Mutations in a nanobody designed against a Pseudomonadota endonuclease

An alanine at the very end of the target chain gave the binding site its most distinctive feature, a chain terminus beside a group of aromatic and charged side chains. The target was an endonuclease from Pseudomonadota, possibly a single domain of it, and the binder was a nanobody. All structures and binding outcomes below were computed predictions, not measurements.

Target sequence: MDGRDKPDHDDGALAGFSPQPHPAPMKQKGGWVYIMTNRSNGTLYIGVTSDLGRRVHEHREGLIAGFTRQYGLKRLVWYEWHDEIEAAIQRETSMKRWYRAYKTRTIMARNPDWNDLYEELA

Starting nanobody: QVQLVESGGGLVQAGGSLRLSCAASGSILSIIGMGWYRQAPGKQRELVAAITSFGFIKYADSVKGRFTISRDNAKNTVYLQMNSLKPGDTAVYYCNLKNPGGGRIDRYWGQGTQVTVSS

Residues were numbered sequentially along each chain, without an antibody numbering scheme. The site included Trp32, Tyr79 and Trp81 on the target's strands, a helix bearing Gly53, Arg54 and His57, and the tail from Glu119 to Ala122. The nanobody met it with its three binding loops, CDR1, CDR2 and CDR3. Every mutation was made in the nanobody, and each mutant was built on and compared with the running best, initially the starting design.

Ser53Asp replaced a CDR2 serine that hydrogen-bonded to target Asp51. It left the predicted hold on the target about as it was, and was not kept. The aspartate put a negative charge beside Asp51, while binder Ala50 gained contact with target Ala122. The serine's hydrogen bond therefore appeared dispensable, or its loss was offset.

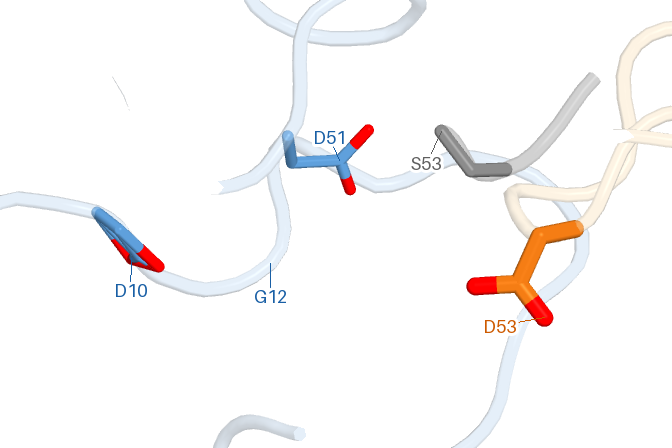
Ser53Asp near target Asp10, Gly12 and Asp51, with the old side chain gray, the new one orange and target residues blue. The close-ups each come from a single predicted structure, whose polar contacts are dashed; the discussion ignores those that don't recur across predictions.

Lys98Arg and Gly103Pro both altered CDR3. Lys98 had rested against target Ala122 and hydrogen-bonded to its backbone, and Gly103 had formed a backbone hydrogen bond with target Trp81. The mutant was predicted to grip less firmly and was dropped. It could not be placed reliably on the target. Proline lacks an amide hydrogen and restricts the backbone, which may have disrupted the pairing with Trp81, although the bulkier arginine could also have contributed.

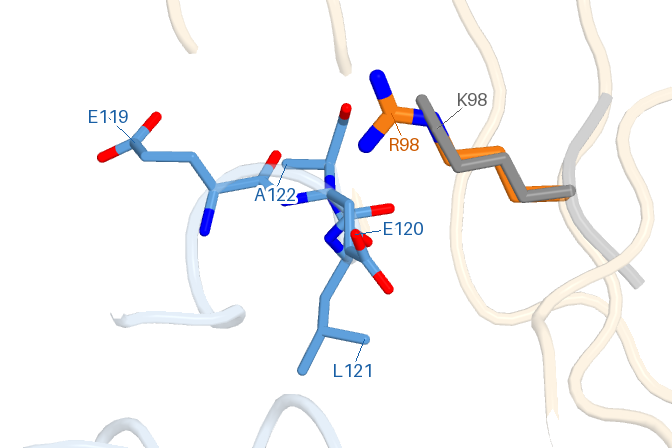
Lys98Arg, overlaid on the earlier pose, with target Glu119, Glu120, Leu121 and Ala122.

The binder was next changed by Pro100Gly and Arg107Asp, in CDR3. Pro100 had lain against target Trp32 and Trp81, and Arg107 had only grazed target Glu120. Predicted binding was impaired, and the pair was discarded. No dependable pose emerged. Glycine may have removed both ring contact and loop stiffness, and aspartate may have been repelled by Glu120.

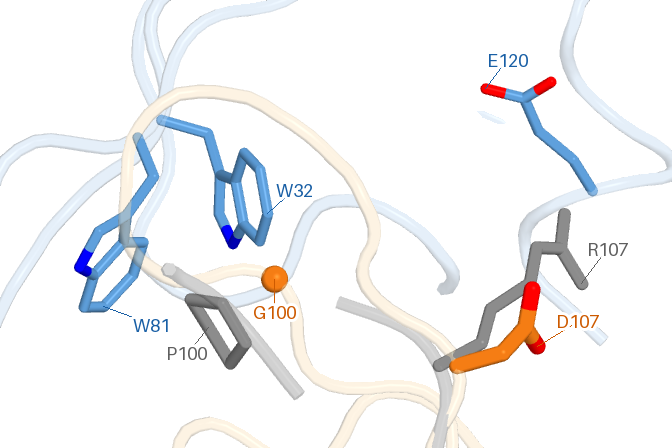
Pro100Gly and Arg107Asp, overlaid on the earlier pose, with target Trp32, Trp81 and Glu120.

Pro100Ile alone exchanged the proline lying on those two tryptophans for a branched hydrophobic residue. The modelled interface was likely worse than that of the running best, so proline stayed. The mutant's position on the target was uncertain. This isolated mutation suggested that hydrophobicity was insufficient here, and that proline's compact ring or its restraint on the loop mattered.

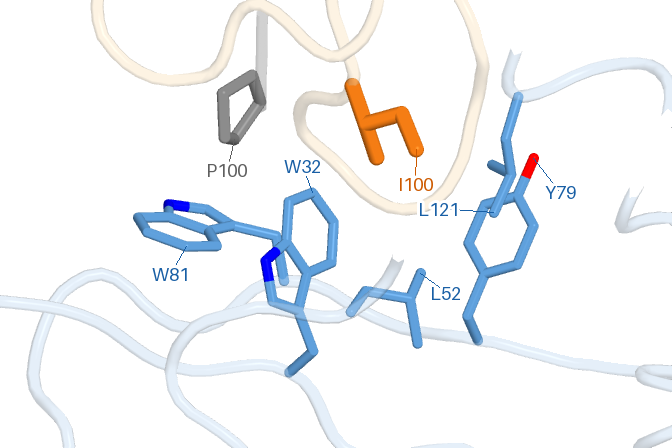
Pro100Ile with target Trp32, Tyr79, Trp81 and Leu121.

Pro100Ile was then combined with Arg107Asn, which replaced the arginine at the edge of target Glu120. The pair left the predicted hold looser and was rejected. Again no clear binding arrangement was found. Since Pro100Ile had been unfavorable alone, little could be learned about the asparagine.

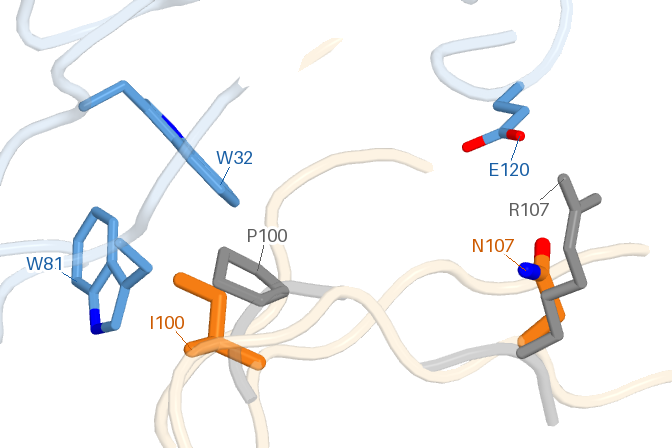
Pro100Ile and Arg107Asn with target Trp32, Trp81 and Glu120.

Leu29Gln and Ser53Ile replaced a CDR1 leucine that touched target Gln28 and the serine bonded to target Asp51. They yielded a binder expected to grip less firmly, which was set aside. Its pose was unresolved. A hydrophobic side chain may have suited the acidic surroundings of position 53 poorly, but the two mutations were not separated.

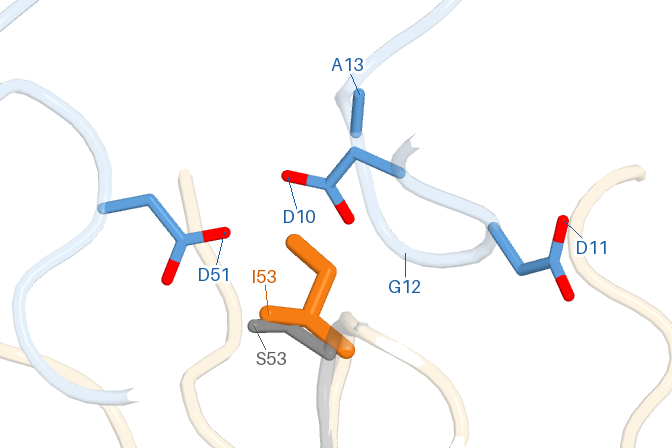
Ser53Ile, overlaid on the earlier pose, with target Asp10, Asp11, Gly12 and Asp51.

Ser53Arg and Phe56Pro changed CDR2 at that same serine and at a phenylalanine resting on target His57. What followed was a predicted impairment, and neither was retained. The mutant found no reliable placement. Although arginine could in principle pair with Asp51, its bulk, the loss of the aromatic ring or distortion of the loop by proline may have outweighed any attraction.

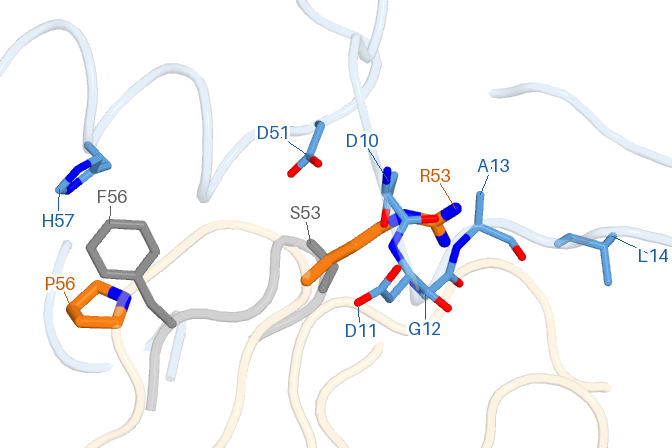
Ser53Arg and Phe56Pro, overlaid on the earlier pose, with target Asp10, Asp11, Asp51 and His57.

Pro100Phe and Arg104Ile replaced the proline on target Trp32 and Trp81 and a CDR3 arginine that brushed both of these and target Tyr79. The computed interface was likely poorer, and the running best stood. No trustworthy pose was obtained. The result agreed with a preference for proline at position 100, even over an aromatic ring, though Arg104Ile may have shared the cost.

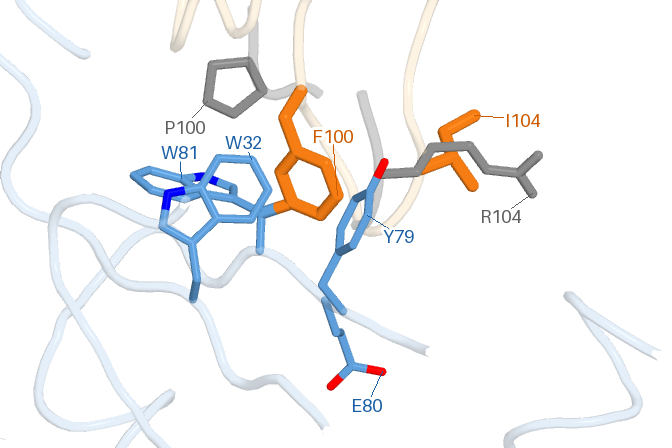
Pro100Phe and Arg104Ile with target Trp32, Tyr79, Glu80 and Trp81.

Leu29Thr and Ser30Lys altered CDR1, where Leu29 had touched target Gln28 and Ser30 had barely reached target Ser50 and Trp81. They left the predicted hold tighter, and this mutant became the running best. Thr29 made no steady contact, whereas Lys30 lay against target Asp51. Elsewhere, binder Ala50 met target Ala122 and binder Arg107 formed a salt bridge with target Glu120. A long, positive side chain plausibly suited the acidic Asp51, but neither mutation was tested alone.

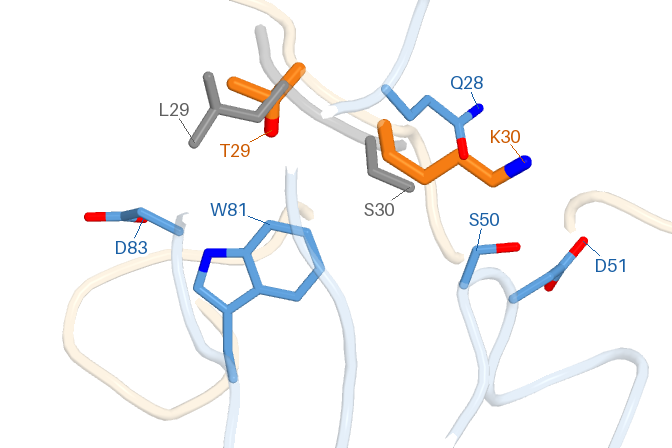
Leu29Thr and Ser30Lys with target Gln28, Ser50, Asp51 and Trp81.

Phe54Trp and Gly101Leu enlarged a CDR2 phenylalanine seated on target Gly53, Arg54 and His57 and a CDR3 glycine that skimmed target Trp81. The resulting binder was predicted to grip far less firmly and was dropped. It had no well-defined pose. Tryptophan may have been too large for the shallow seat that glycine leaves on the helix, or leucine may have strained CDR3.

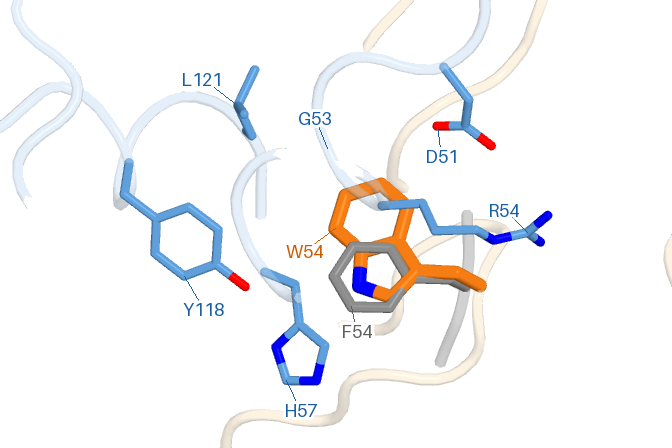
Phe54Trp with target Asp51, Gly53, Arg54, His57 and Tyr118.

Ala50Ile and Phe54Arg changed the CDR2 alanine touching target Ala122 and the phenylalanine on the target helix. A large impairment of binding was predicted, and both were discarded. The complex could not be modelled with confidence. Arginine would have set a positive charge near target Arg54, and isoleucine may have crowded the chain end.

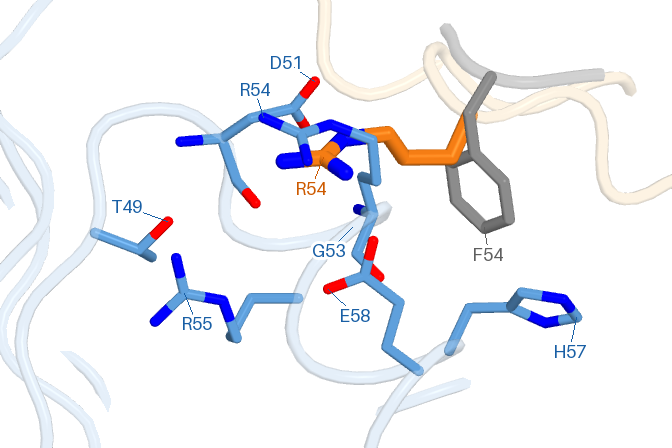
Phe54Arg, overlaid on the earlier pose, with target Asp51, Gly53, Arg54 and His57.

Phe54Thr and Arg104Asn replaced the same phenylalanine and the CDR3 arginine, which now sat near the like charge of target Arg110. The predicted interface was likely worse than that of the running best, and the mutant was not kept. Its placement remained doubtful. Threonine probably covered too little of the helix, and any relief of repulsion at position 104 did not compensate.

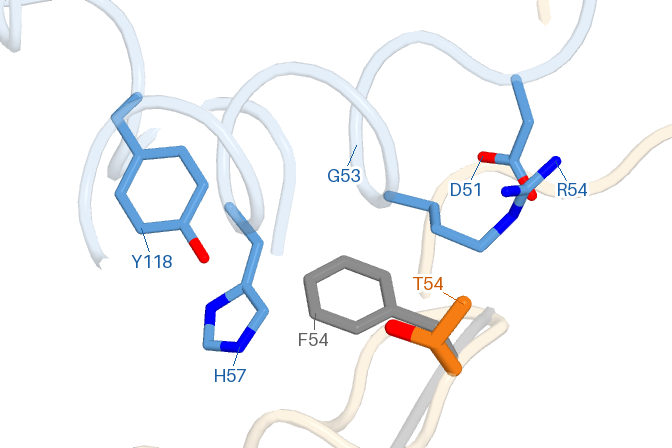
Phe54Thr, overlaid on the earlier pose, with target Gly53, Arg54 and His57.

Gly33Ala added a methyl group to a CDR1 residue that had scarcely touched target Leu121. It left the modelled hold tighter and was carried into a new running best. Ala33 packed against target Ala122. The gain belonged to this single mutation, and probably came from filling a small gap beside the terminus, perhaps with some stiffening of the backbone.

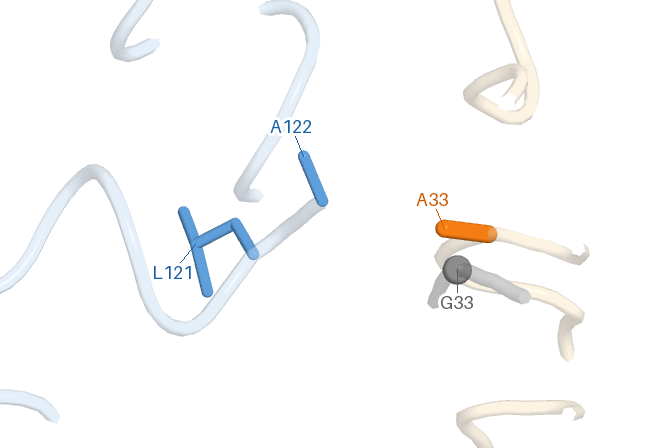
Gly33Ala with target Leu121 and Ala122.

Arg104Gly and Asp106Glu both lay in CDR3. In the current model, Arg104 rested on and hydrogen-bonded to target Tyr79 and formed a salt bridge with target Glu120, while remaining close to target Arg110. Asp106 had no steady contact. The pair yielded a binder predicted to grip more firmly, and it became the running best. Gly104 only brushed target Trp32, Tyr79 and Trp81, and Glu106 made no lasting contact, so the new contacts did not explain the gain. Relief of repulsion from Arg110 or a more relaxed loop was possible.

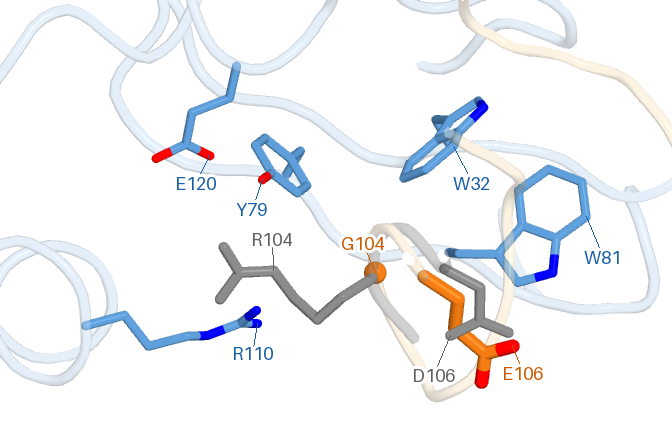
Arg104Gly and Asp106Glu with target Trp32, Tyr79, Trp81, Arg110 and Glu120.

Gly103Gln and Ile105Trp replaced the glycine whose backbone bonded to target Trp81 and a CDR3 isoleucine lying on target Tyr79 and Glu120. Predicted binding was severely impaired, and the mutant was rejected. No credible pose was found. Added bulk at either position may have pushed the loop off the target strand. Both replacements of Gly103 had fared poorly, although each came with a second mutation.

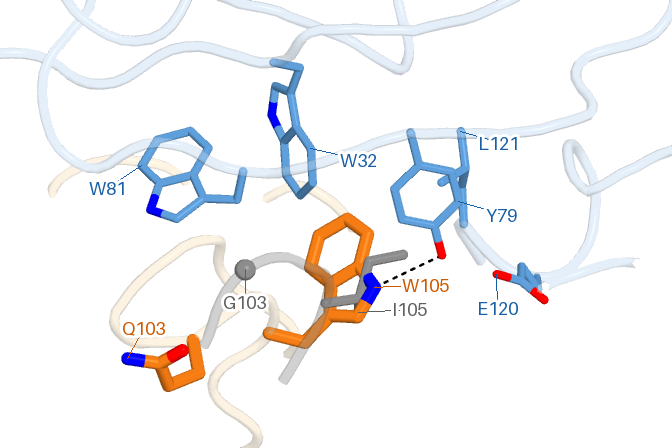
Gly103Gln and Ile105Trp with target Trp32, Tyr79, Trp81 and Glu120.

Ala50Trp and Phe54Glu revisited the CDR2 residues that touched target Ala122 and the target helix. The modelled interface was likely far worse, and neither was adopted. The binder shifted on the target. Trp50 lay on target Gly53, Leu121 and Ala122. Glu54 formed salt bridges with target Lys29 and Arg54 and a hydrogen bond with target Ser50, but also pressed against the like-charged Asp51. Binder Lys30 reached target Trp81 and framework Tyr37 reached target Ala122, while binder Ile32 lost target Leu121 and binder Ala33 and Thr52 lost Ala122. The new contacts apparently could not replace the original close fit around the tail and helix.

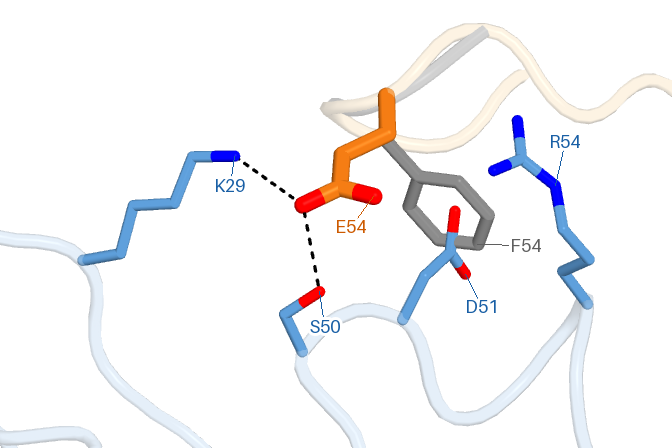
Phe54Glu with target Lys29, Ser50, Asp51 and Arg54, with the old binder overlaid on the new pose.

Lys58Ala in CDR2 and Arg107Phe in CDR3 removed positive side chains that by then only grazed target Glu119 and Glu120, respectively. They left the predicted hold looser and were not kept. Neither new residue made steady contact. Each old residue had formed a salt bridge in an earlier model, so loose attraction to the acidic tail may still have been useful.

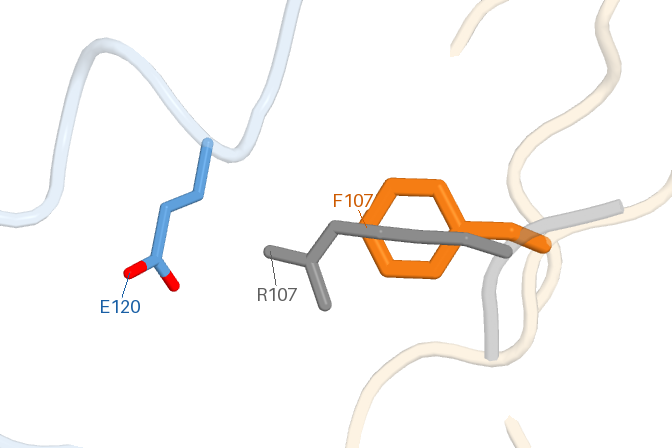
Arg107Phe with target Glu120.

The best design overall carried Leu29Thr, Ser30Lys, Gly33Ala, Arg104Gly and Asp106Glu. It was predicted to bind far better than the starting design, although confidence in its modelled interface was only moderate.

Final nanobody: QVQLVESGGGLVQAGGSLRLSCAASGSITKIIAMGWYRQAPGKQRELVAAITSFGFIKYADSVKGRFTISRDNAKNTVYLQMNSLKPGDTAVYYCNLKNPGGGGIERYWGQGTQVTVSS

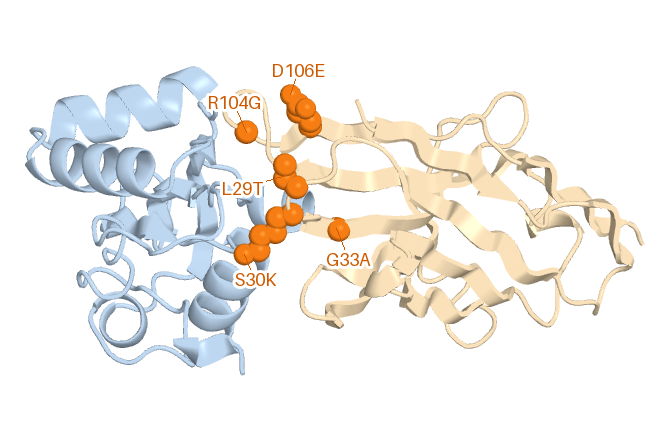
The final complex, with the target pale blue, the binder pale orange and side chains that differ from the start shown as orange spheres.

The predictions favored a binder that fitted closely around the target's terminal Ala122, using small side chains at Ala33, Ala50 and Thr52 and a hydrogen bond from Lys98 to the target backbone. Binder Ile32 supplied hydrophobic cover for target Trp32 and Leu121. On the target's strands, the favored arrangement was a compact Pro100 against Trp32 and Trp81, a Gly103 backbone bonded to Trp81, and a medium-sized Ile105 on Tyr79 and Glu120. The target helix was best served by phenylalanines at binder positions 54 and 56. Positive charge appeared useful at Lys30, which touched target Asp51 and bonded to the backbone of target Ser50, and at Lys58 or Arg107 near the acidic tail, whereas glycine sufficed at position 104 near target Arg110.

The predictions disfavored replacing Pro100, Phe54 or Gly103, enlarging Ala50 or Ile105, and stripping positive charge from beside the tail. Of these preferences, only those for Pro100 and Ala33 rested on single mutations, and the rest were inferred from paired changes and modelled contacts.